A histidine flanked by a leucine and an arginine juts from a long loop of the target, a kinase from Bacillales, and meets the second helix of a 65-residue minibinder.

The target sequence, which may be a single domain of the kinase, is: MVDQLKVNGIVYARYKTGEYIARIIELDDSQAVVEILAVVTHPTQGDLHHPHDVNVPLFHQRKALSFHEKARVRLHSCKPFDKDTIPDFKGSLKSALEKIYSKLEKSDDAWSRESIKQLRDLENDYFKKPY

The starting binder is: QDIVFRFDEFANQVMHFLESFLKRVQQSPGISEEEKREAKMQYNLVEKFFERVKDKLRKIFYPNQ

Folding the sequences together gives this model.
Amino acid sequence: MVDQLKVNGIVYARYKTGEYIARIIELDDSQAVVEILAVVTHPTQGDLHHPHDVNVPLFHQRKALSFHEKARVRLHSCKPFDKDTIPDFKGSLKSALEKIYSKLEKSDDAWSRESIKQLRDLENDYFKKPY
Amino acid sequence: QDIVFRFDEFANQVMHFLESFLKRVQQSPGISEEEKREAKMQYNLVEKFFERVKDKLRKIFYPNQ
């Protein structure tokens, strides 16, 4: 039985290619505004649909949403959170990075190697000491 | 924080509109493959620009990330 979504409820929410644990801040018939509490799945890297185009391709670096960042998501992209505890944000981000690294390391192609390069750059940015 | 959210909403609306335009270009038989690639490249540049601006706003309003 699926619990109804409600304001202040905790959900798994997909936003673009990432998945998060979040709190519902606002809710209407079709959408929710959520506040990010943890990362489940880090966004995929790279752009676009021209992996073999030597002269044109942009390889997008795509950051995970930040702690307490708000996002609008479709209600279909939300599921009630049903675990005992919400992971610490920074710990969850590290775990999400390890998961996507593990997935990418199974492939030996240019796209996967560039994705890992972008993720390592992001990792350095995420975990720099505050000054 | 509201600024980052409002910017993201605006950027997503713009990208959604541009995606519709890009689809029309991609499906057009009168447009060359080179022109289709150029349209996709411009779409990608706009997306990257919005992500860069959003990142700068995050650093101002979510500084402990």
């Amino acid at each position: 039985m699926v619990d109804q979504l409600k304001v202040n409820g905790i959900v798994y929410a997909r936003y673009k290619t990432g998945e998060y644990i979040a709190r519902i801040i606002e809710l209407d018939d079709s959408q929710a505004v959520v506040e990010i509490l943890a990362v489940v799945t880090h966004p995929t890297q790279g752009d676009l649909h021209h992996p073999h185009d030597v002269n044109v391709p942009l390889f997008h670096q795509r950051k995970a949403l930040s702690f307490h960042e708000k996002a609008r998501v479709r209600l279909h992209s939300c599921k009630p959170f049903d675990k005992d505890t919400i992971p610490d944000f920074k710990g969850s981000l590290k775990s999400a990075l390890e998961k996507i690294y593990s997935k990418l390391e199974k492939s030996d192609d240019a796209w996967s190697r560039e994705s890992i390069k972008q993720l390592r750059d992001l990792e350095n940015d995420y975990f720099k000491k505050p000054y | 924080q509201d600024i980052v959210f409002r910017f993201d909403e605006f950027a997503n609306q713009v990208m959604h509109f541009l995606e519709s335009f890009l689809k029309r270009v991609q499906q057009s038989p009168g447009i060359s493959e080179e022109e289709k690639r150029e349209a996709k490249m411009q779409y990608n540049l706009v997306e990257k620009f919005f992500e860069r601006v959003k990142d700068k706003l995050r650093k101002i309003f979510y500084p402990n990330q």

All structures and binding effects here are computed estimates that only experiments could confirm. Each candidate is made from the running best, initially the starting binder, and compared with it.

Bearing the Glu47 to Gln substitution, the binder is predicted to bind less strongly. In the second helix, Glu47 rests against the target's loop histidine, His60, and forms a salt bridge with its Arg62. Glutamine, similar in shape but neutral, keeps only the packing, so the charge probably matters. Glu47 stays.

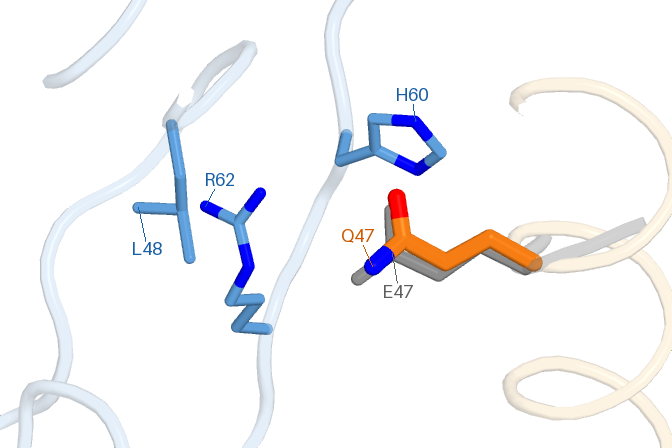
Glu47 to Gln beside target His60 and Arg62, with the old side chain gray, the new one orange and target residues blue. Dashes in these pictures mark polar contacts in a single prediction; the text counts only contacts that most of the models share.

Carrying Asn44 to His, the binder is expected to bind like the running best. This second-helix position still leans on target Leu58, but trades a backbone hydrogen bond with target His60 for a hydrogen bond to target Asp47. The exchange appears even and is not adopted.

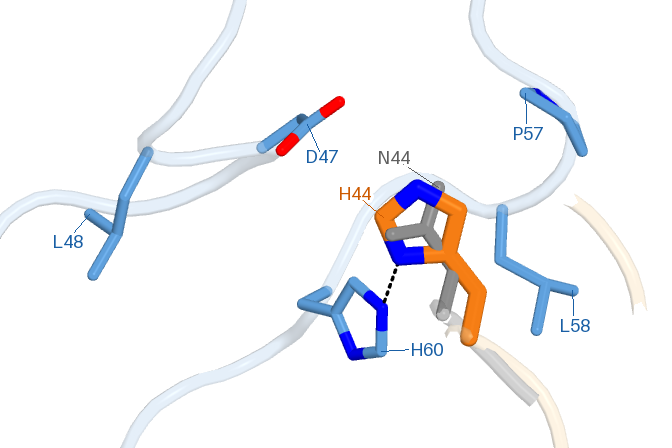
Asn44 to His among target Asp47, Leu58 and His60.

If the binder is given Asp2 to Glu, Arg37 to His and Asn64 to Phe, it is predicted to bind worse. The longer Glu2 reaches target Lys70 for a salt bridge, while positions 37 and 64 have no lasting contact before or after. Binder Asp55 loses its bridge to target Lys63 but also escapes the like charge of target Asp125. These contacts do not clearly explain the decline, and the candidate is dropped.

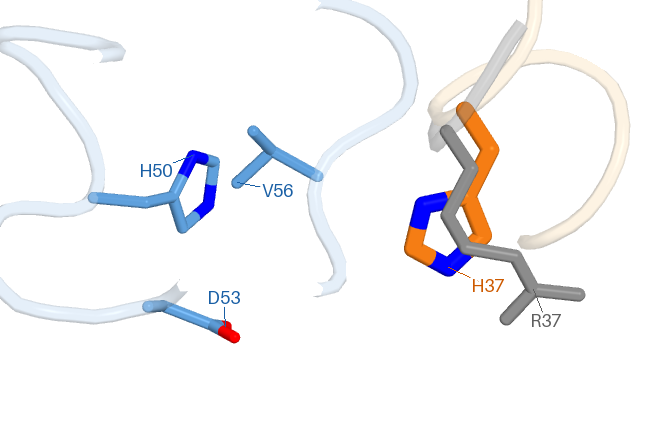
Arg37 to His, shown with target His50, Asp53 and Val56.

Asn12 to Leu, Asn44 to Tyr and Tyr62 to Thr together bring a predicted loss in complex formation. Leucine touches target Tyr15 but cannot reproduce asparagine's hydrogen bonds to that residue and neighbouring Lys16. Tyr44 lies against target Asp47 and His60 instead of Leu58, and the small Thr62 gives up the tail's packing against target His68 and Glu69. Any of these could contribute, and none is kept.

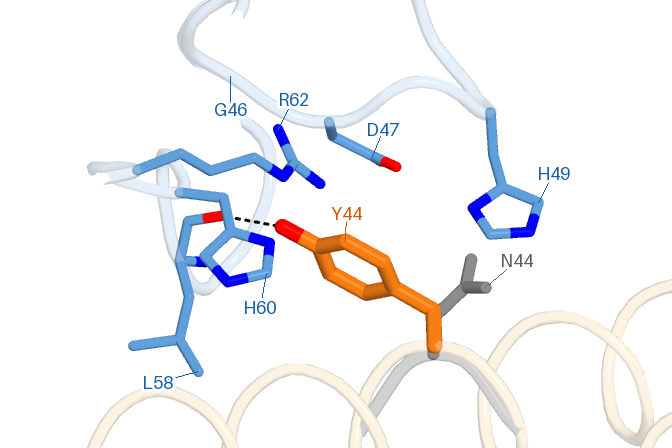
Asn44 to Tyr near target Asp47, Leu58 and His60, with the old binder laid onto the new pose.

Given Phe5 to Val, Glu9 to Asp and Lys48 to Asn, binding is expected to diminish. In the first helix, Phe5 spreads across the target's strand residues Val33, Lys70, Ala71 and Arg72, whereas valine reaches only Lys70. Asp9 preserves the salt bridge to target Arg72, and Asn48 lets go of target Leu58. Losing the broad aromatic ring is a plausible cause, though it is not tested alone. The running best stands.

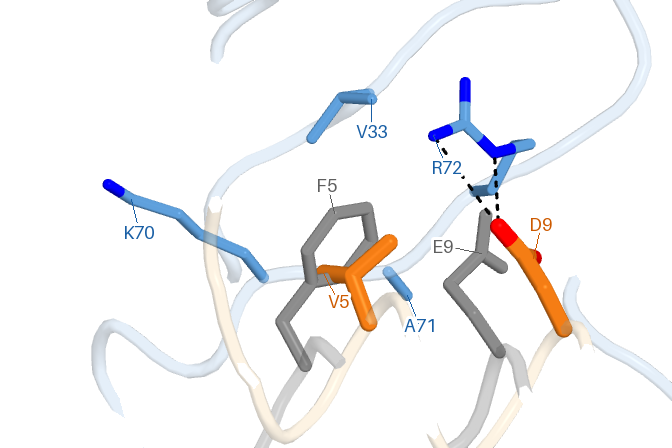
Phe5 to Val and Glu9 to Asp beside target Val33, Lys70, Ala71 and Arg72.

Bearing Val4 to Tyr, the binder is modelled as binding less strongly. Tyrosine retains this first-helix position's packing against target Glu69 and adds a hydrogen bond, but binder Lys54 loses its salt bridge to the same glutamate. The ring may crowd a spot that several binder side chains share, so an extra bond need not be a net gain. Val4 stays.

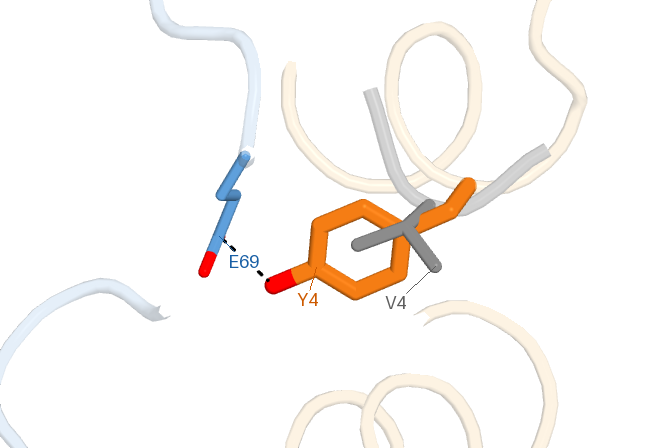
Val4 to Tyr next to target Glu69.

Carrying Asp8 to Phe, Arg37 to Leu and Arg58 to Ile, the binder is predicted to bind far worse than the running best. It cannot be placed reliably on the target, so its new contacts are unknown. Previously, Asp8 hydrogen-bonded to target Tyr15 and Arg58 paired with target Glu69. Hydrophobic side chains can supply neither interaction, which may explain the result. The candidate is discarded.

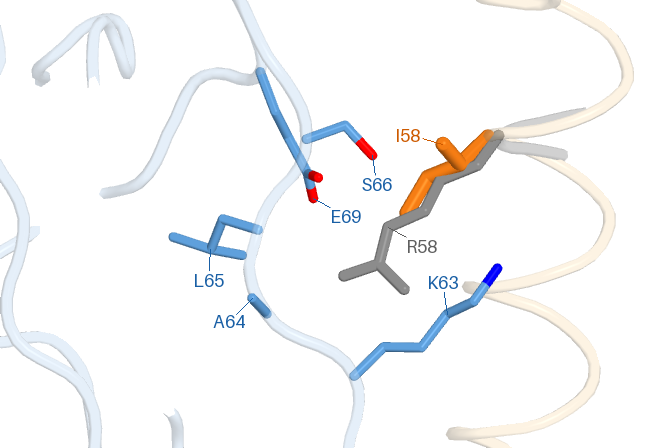
Arg58 to Ile near target Ala64 and Glu69, with the variant laid onto the earlier design's pose.

If the binder is given Lys40 to Tyr, it is expected to bind better. In the second helix, lysine packs only against target His50. Tyrosine fits against target Asp47, His50 and Pro57 and hydrogen-bonds to the first two, while binder Asn44 gains a hydrogen bond to target His60. A flat ring tipped with a hydroxyl seems well suited to a loop offering both packing surface and polar partners. Tyr40 joins the running best.

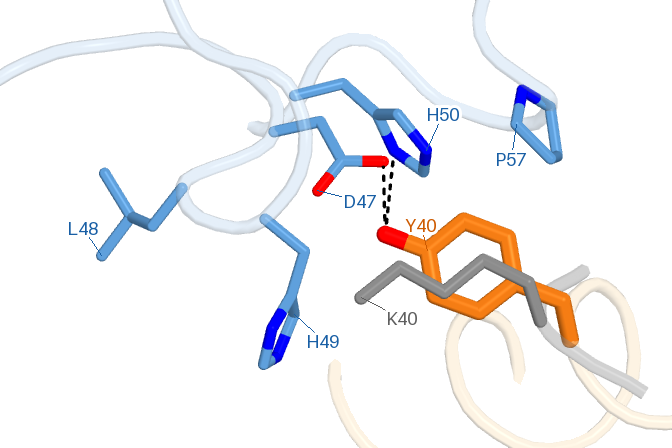
Lys40 to Tyr among target Asp47, His50 and Pro57.

For Asn12 to Trp, Lys59 to His and Gln65 to Met, the computed consequence is a loss of binding. At the binder's tip, Met65 gains packing against target Ser66, Phe89 and Tyr126. However, Trp12 covers target Tyr15 and Lys16 without the hydrogen bond to the latter, His59 forfeits a salt bridge to target Asp125, and binder Val4 leaves target Glu69. The losses may outweigh the added packing, and all three substitutions are dropped.

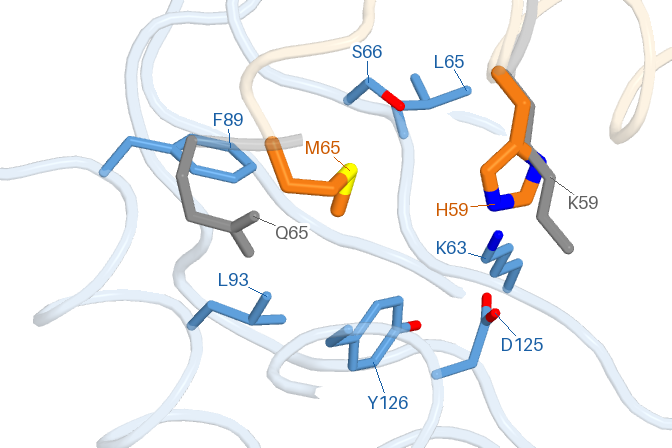
Gln65 to Met and Lys59 to His with target Ser66, Phe89, Asp125 and Tyr126.

Given Glu19 to Phe, Asn44 to Ser and Asp55 to Asn, binding is expected to be essentially unaltered. Phe19 settles against target His49, which glutamate only grazed, and Ser44 preserves asparagine's contacts. Meanwhile, binder positions 55 and 54 lose their salt bridges to target Lys63 and Glu69, respectively. Gains and losses may cancel, and the running best is unchanged.

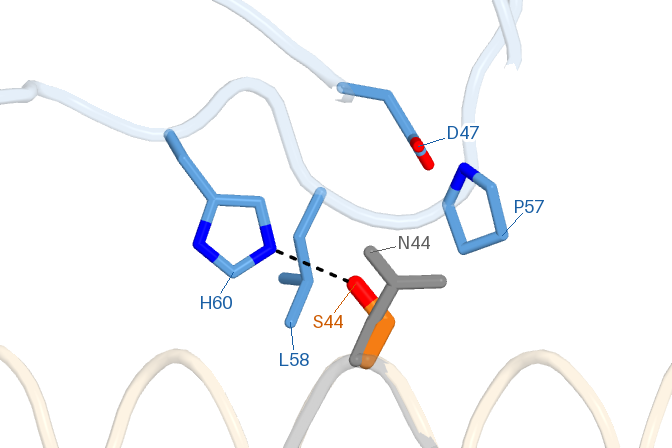
Asn44 to Ser beside target Leu58 and His60.

Bearing Glu19 to Tyr, Lys54 to His and Gln65 to Leu, the binder is predicted to bind more strongly. Tyr19 lays a ring against target His49, and His54 holds target Glu69 by a hydrogen bond in place of a salt bridge. Where glutamine only skimmed the surface, Leu65 nestles among the target's helical residues Phe89, Lys90, Leu93 and Phe127. Binder Glu51 also gains packing against target His60. Covering a largely hydrophobic patch with leucine plausibly helps, but the credit cannot be divided. All three are carried forward.

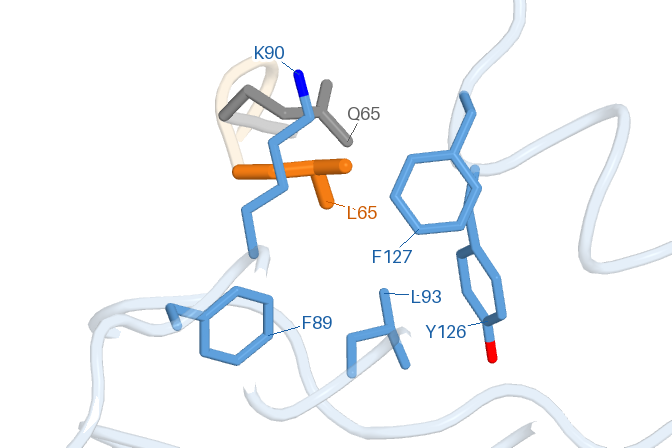
Gln65 to Leu among target Phe89, Lys90, Leu93 and Phe127.

Carrying Glu9 to Asn, the binder is modelled as binding like the running best. The shorter, neutral side chain gives up both packing and a salt bridge with target Arg72, and binder Val4 slips off target Glu69. This bridge appears dispensable, unlike the one made by binder Glu47. With no gain, Glu9 stays.

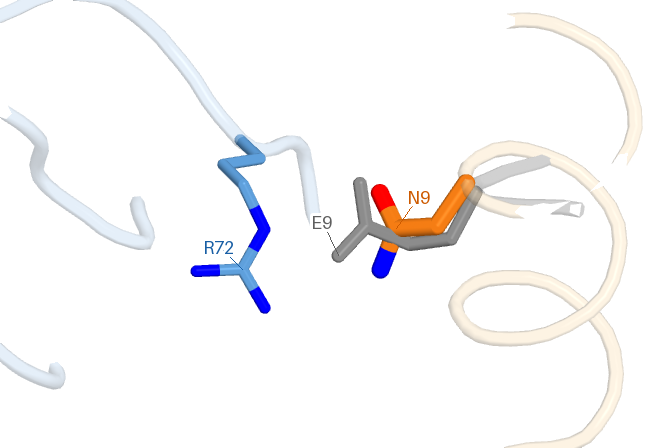
Glu9 to Asn next to target Arg72.

If the binder is given Tyr19 to Asn, Met41 to Arg and Leu65 to Glu, it is expected to bind worse. Arg41 touches target Pro57 as methionine did, but Asn19 scarcely reaches target His49. Glu65 abandons the hydrophobic patch, where burying a charge would be costly, and merely brushes target Lys90. Lost packing at these two sites probably contributes, and the candidate is rejected.

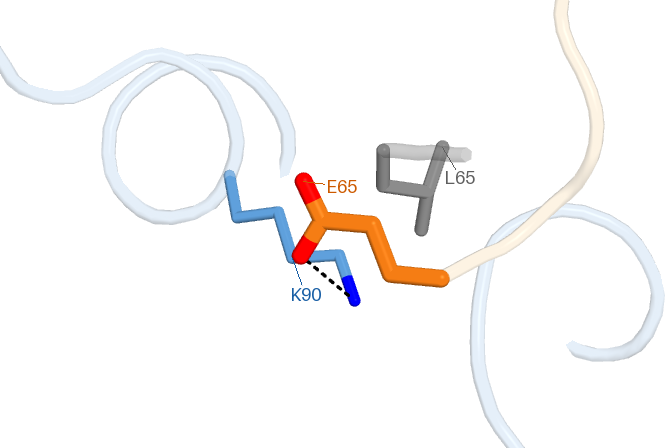
Leu65 to Glu near target Lys90, with the old binder laid onto the new pose.

Tyr43 to Gln, Lys48 to Tyr and Lys59 to Tyr, all in the second helix, make no appreciable difference to predicted complex formation. Gln43 loses the hydrogen bond and packing with target His49, and Tyr59 loses the bridge to target Asp125. In return, Tyr48 lies across target Leu58 and His60, and binder Asn44 engages the loop more fully, although binder Glu51 releases it. The trade seems balanced and is not adopted.

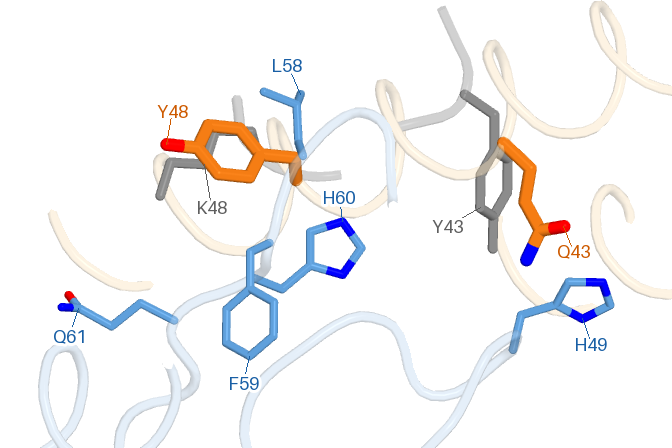
Lys48 to Tyr and Tyr43 to Gln with target His49, Leu58 and His60.

Given Val4 to Tyr, Glu51 to Tyr and Lys59 to Arg, binding is expected to be greatly diminished. Arg59 keeps lysine's contacts, while Tyr4, already unfavorable alone in an earlier background, again bonds to target Glu69. Position 51 leaves target His60 and Arg62 for Gln61 and Lys63, suggesting that its bulky ring fits poorly where glutamate sat. Both tyrosines may contribute, and nothing is kept.

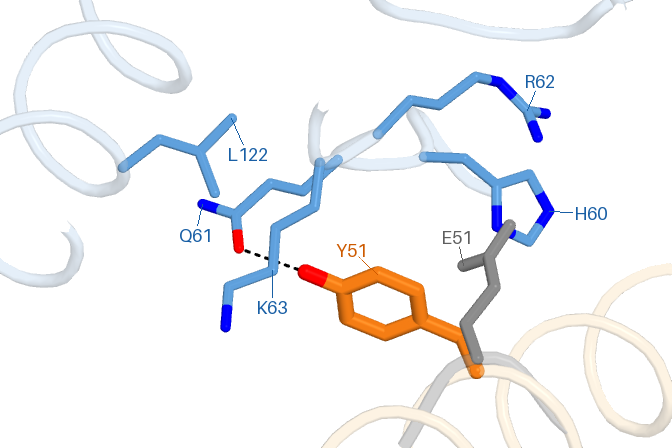
Glu51 to Tyr among target His60, Gln61, Arg62 and Lys63.

Bearing Tyr19 to Asp, His54 to Lys and Leu65 to Gln, the binder is predicted to bind less strongly. Asp19 hydrogen-bonds to target His49 instead of packing against it, and binder Tyr43 loses its own bond there. Lys54 restores the bridge to target Glu69, while Gln65 leaves the helical patch for target Phe67. The polar contacts apparently cannot repay the lost packing, so the running best stands.

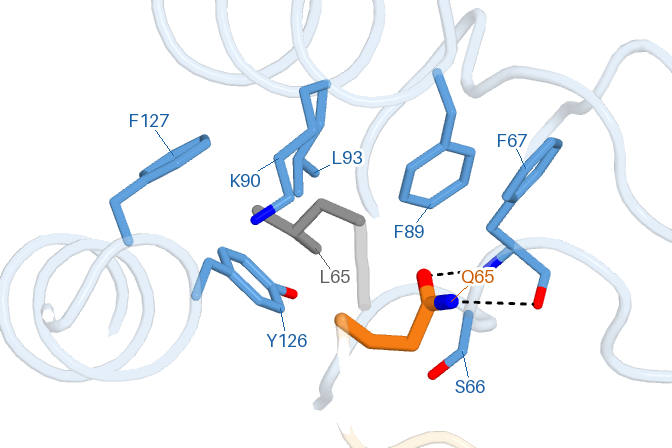
Leu65 to Gln with target Phe67, Phe89, Leu93 and Phe127.

Carrying Glu9 to Met, Met41 to Pro and Asn44 to Asp, the binder is computed to bind far worse than the running best. Met9 loses the bridge to target Arg72, a loss tolerated earlier, and binder Asp55 loses its bridge to target Lys63. The likelier causes lie elsewhere: Pro41 still touches target Pro57 but puts a helix-breaking residue in the second helix, and Asp44 sets a negative charge beside target Asp47. The candidate is discarded.

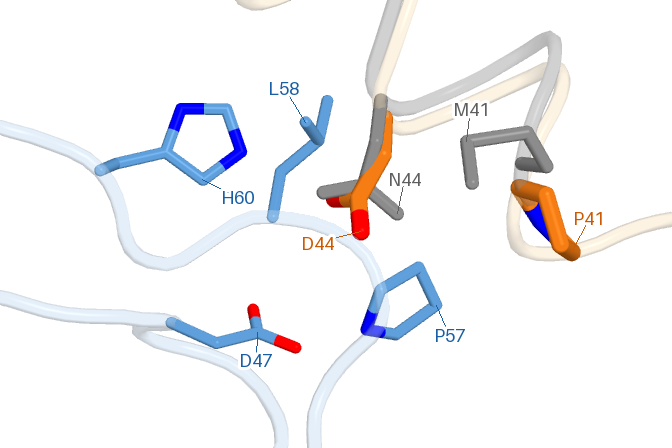
Asn44 to Asp and Met41 to Pro near target Asp47, Pro57 and Leu58.

If the binder is given Phe21 to Glu, Asn44 to Ser and Glu51 to Ile, it is predicted to bind better. Position 21 makes no lasting target contact either way, and Ser44 maintains the contacts with target Leu58 and His60. Ile51 still rests on target His60 but surrenders its hydrogen bond and the bridge to target Arg62. Binder Lys48 gains packing against target Leu58, and binder Asp55 loses both its salt bridge and its like-charge neighbour. A compact nonpolar side chain may suit position 51, but the contacts do not settle the cause. All three are kept.

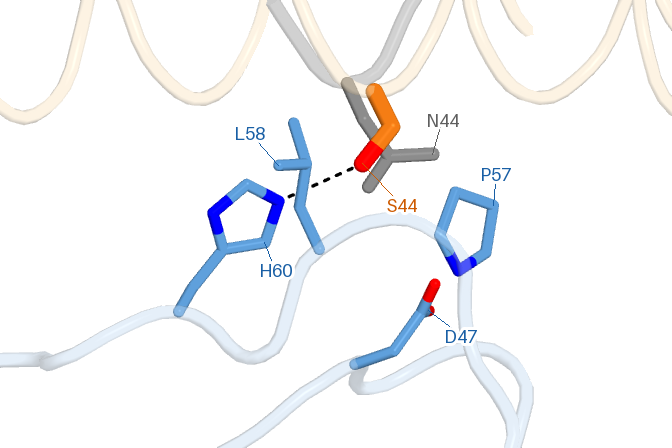
Asn44 to Ser with target Asp47, Pro57, Leu58 and His60.

This candidate is the overall best, with a confidently modelled interface and predicted binding far better than that of the starting binder. It carries the new residues Tyr19, Glu21, Tyr40, Ser44, Ile51, His54 and Leu65.

Its sequence is: QDIVFRFDEFANQVMHFLYSELKRVQQSPGISEEEKREAYMQYSLVEKFFIRVHDKLRKIFYPNL

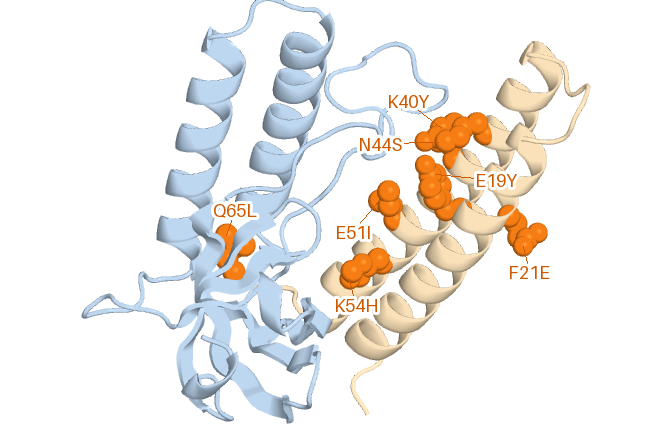
The final complex, with the target pale blue, the binder pale orange and side chains that differ from the start as orange spheres.

Against this target, the predictions favor a binder that covers the histidine-rich loop with rings and hydrogen bonds. The clearest case is Tyr40 against target Asp47, His50 and Pro57, accompanied by Tyr19 and Tyr43 at target His49. Around target His60, they favor an uncharged polar residue at binder position 44, a negative charge at 47 to pair with target Arg62, and possibly a compact hydrophobe at 51. At the tip, leucine at 65 appears to suit the patch around target Phe89 and Phe127.

On the evidence of combined substitutions, the predictions also favor retaining aromatic Phe5 and Tyr62 on the target's strands, polar Asp8 and Asn12 at target Tyr15, and Arg58 at target Glu69. They disfavor tyrosine at binder position 4 and, less certainly, tyrosine at 51, proline within the second helix, a negative charge at 44, and polar replacements for the packing residues at 19 and 65.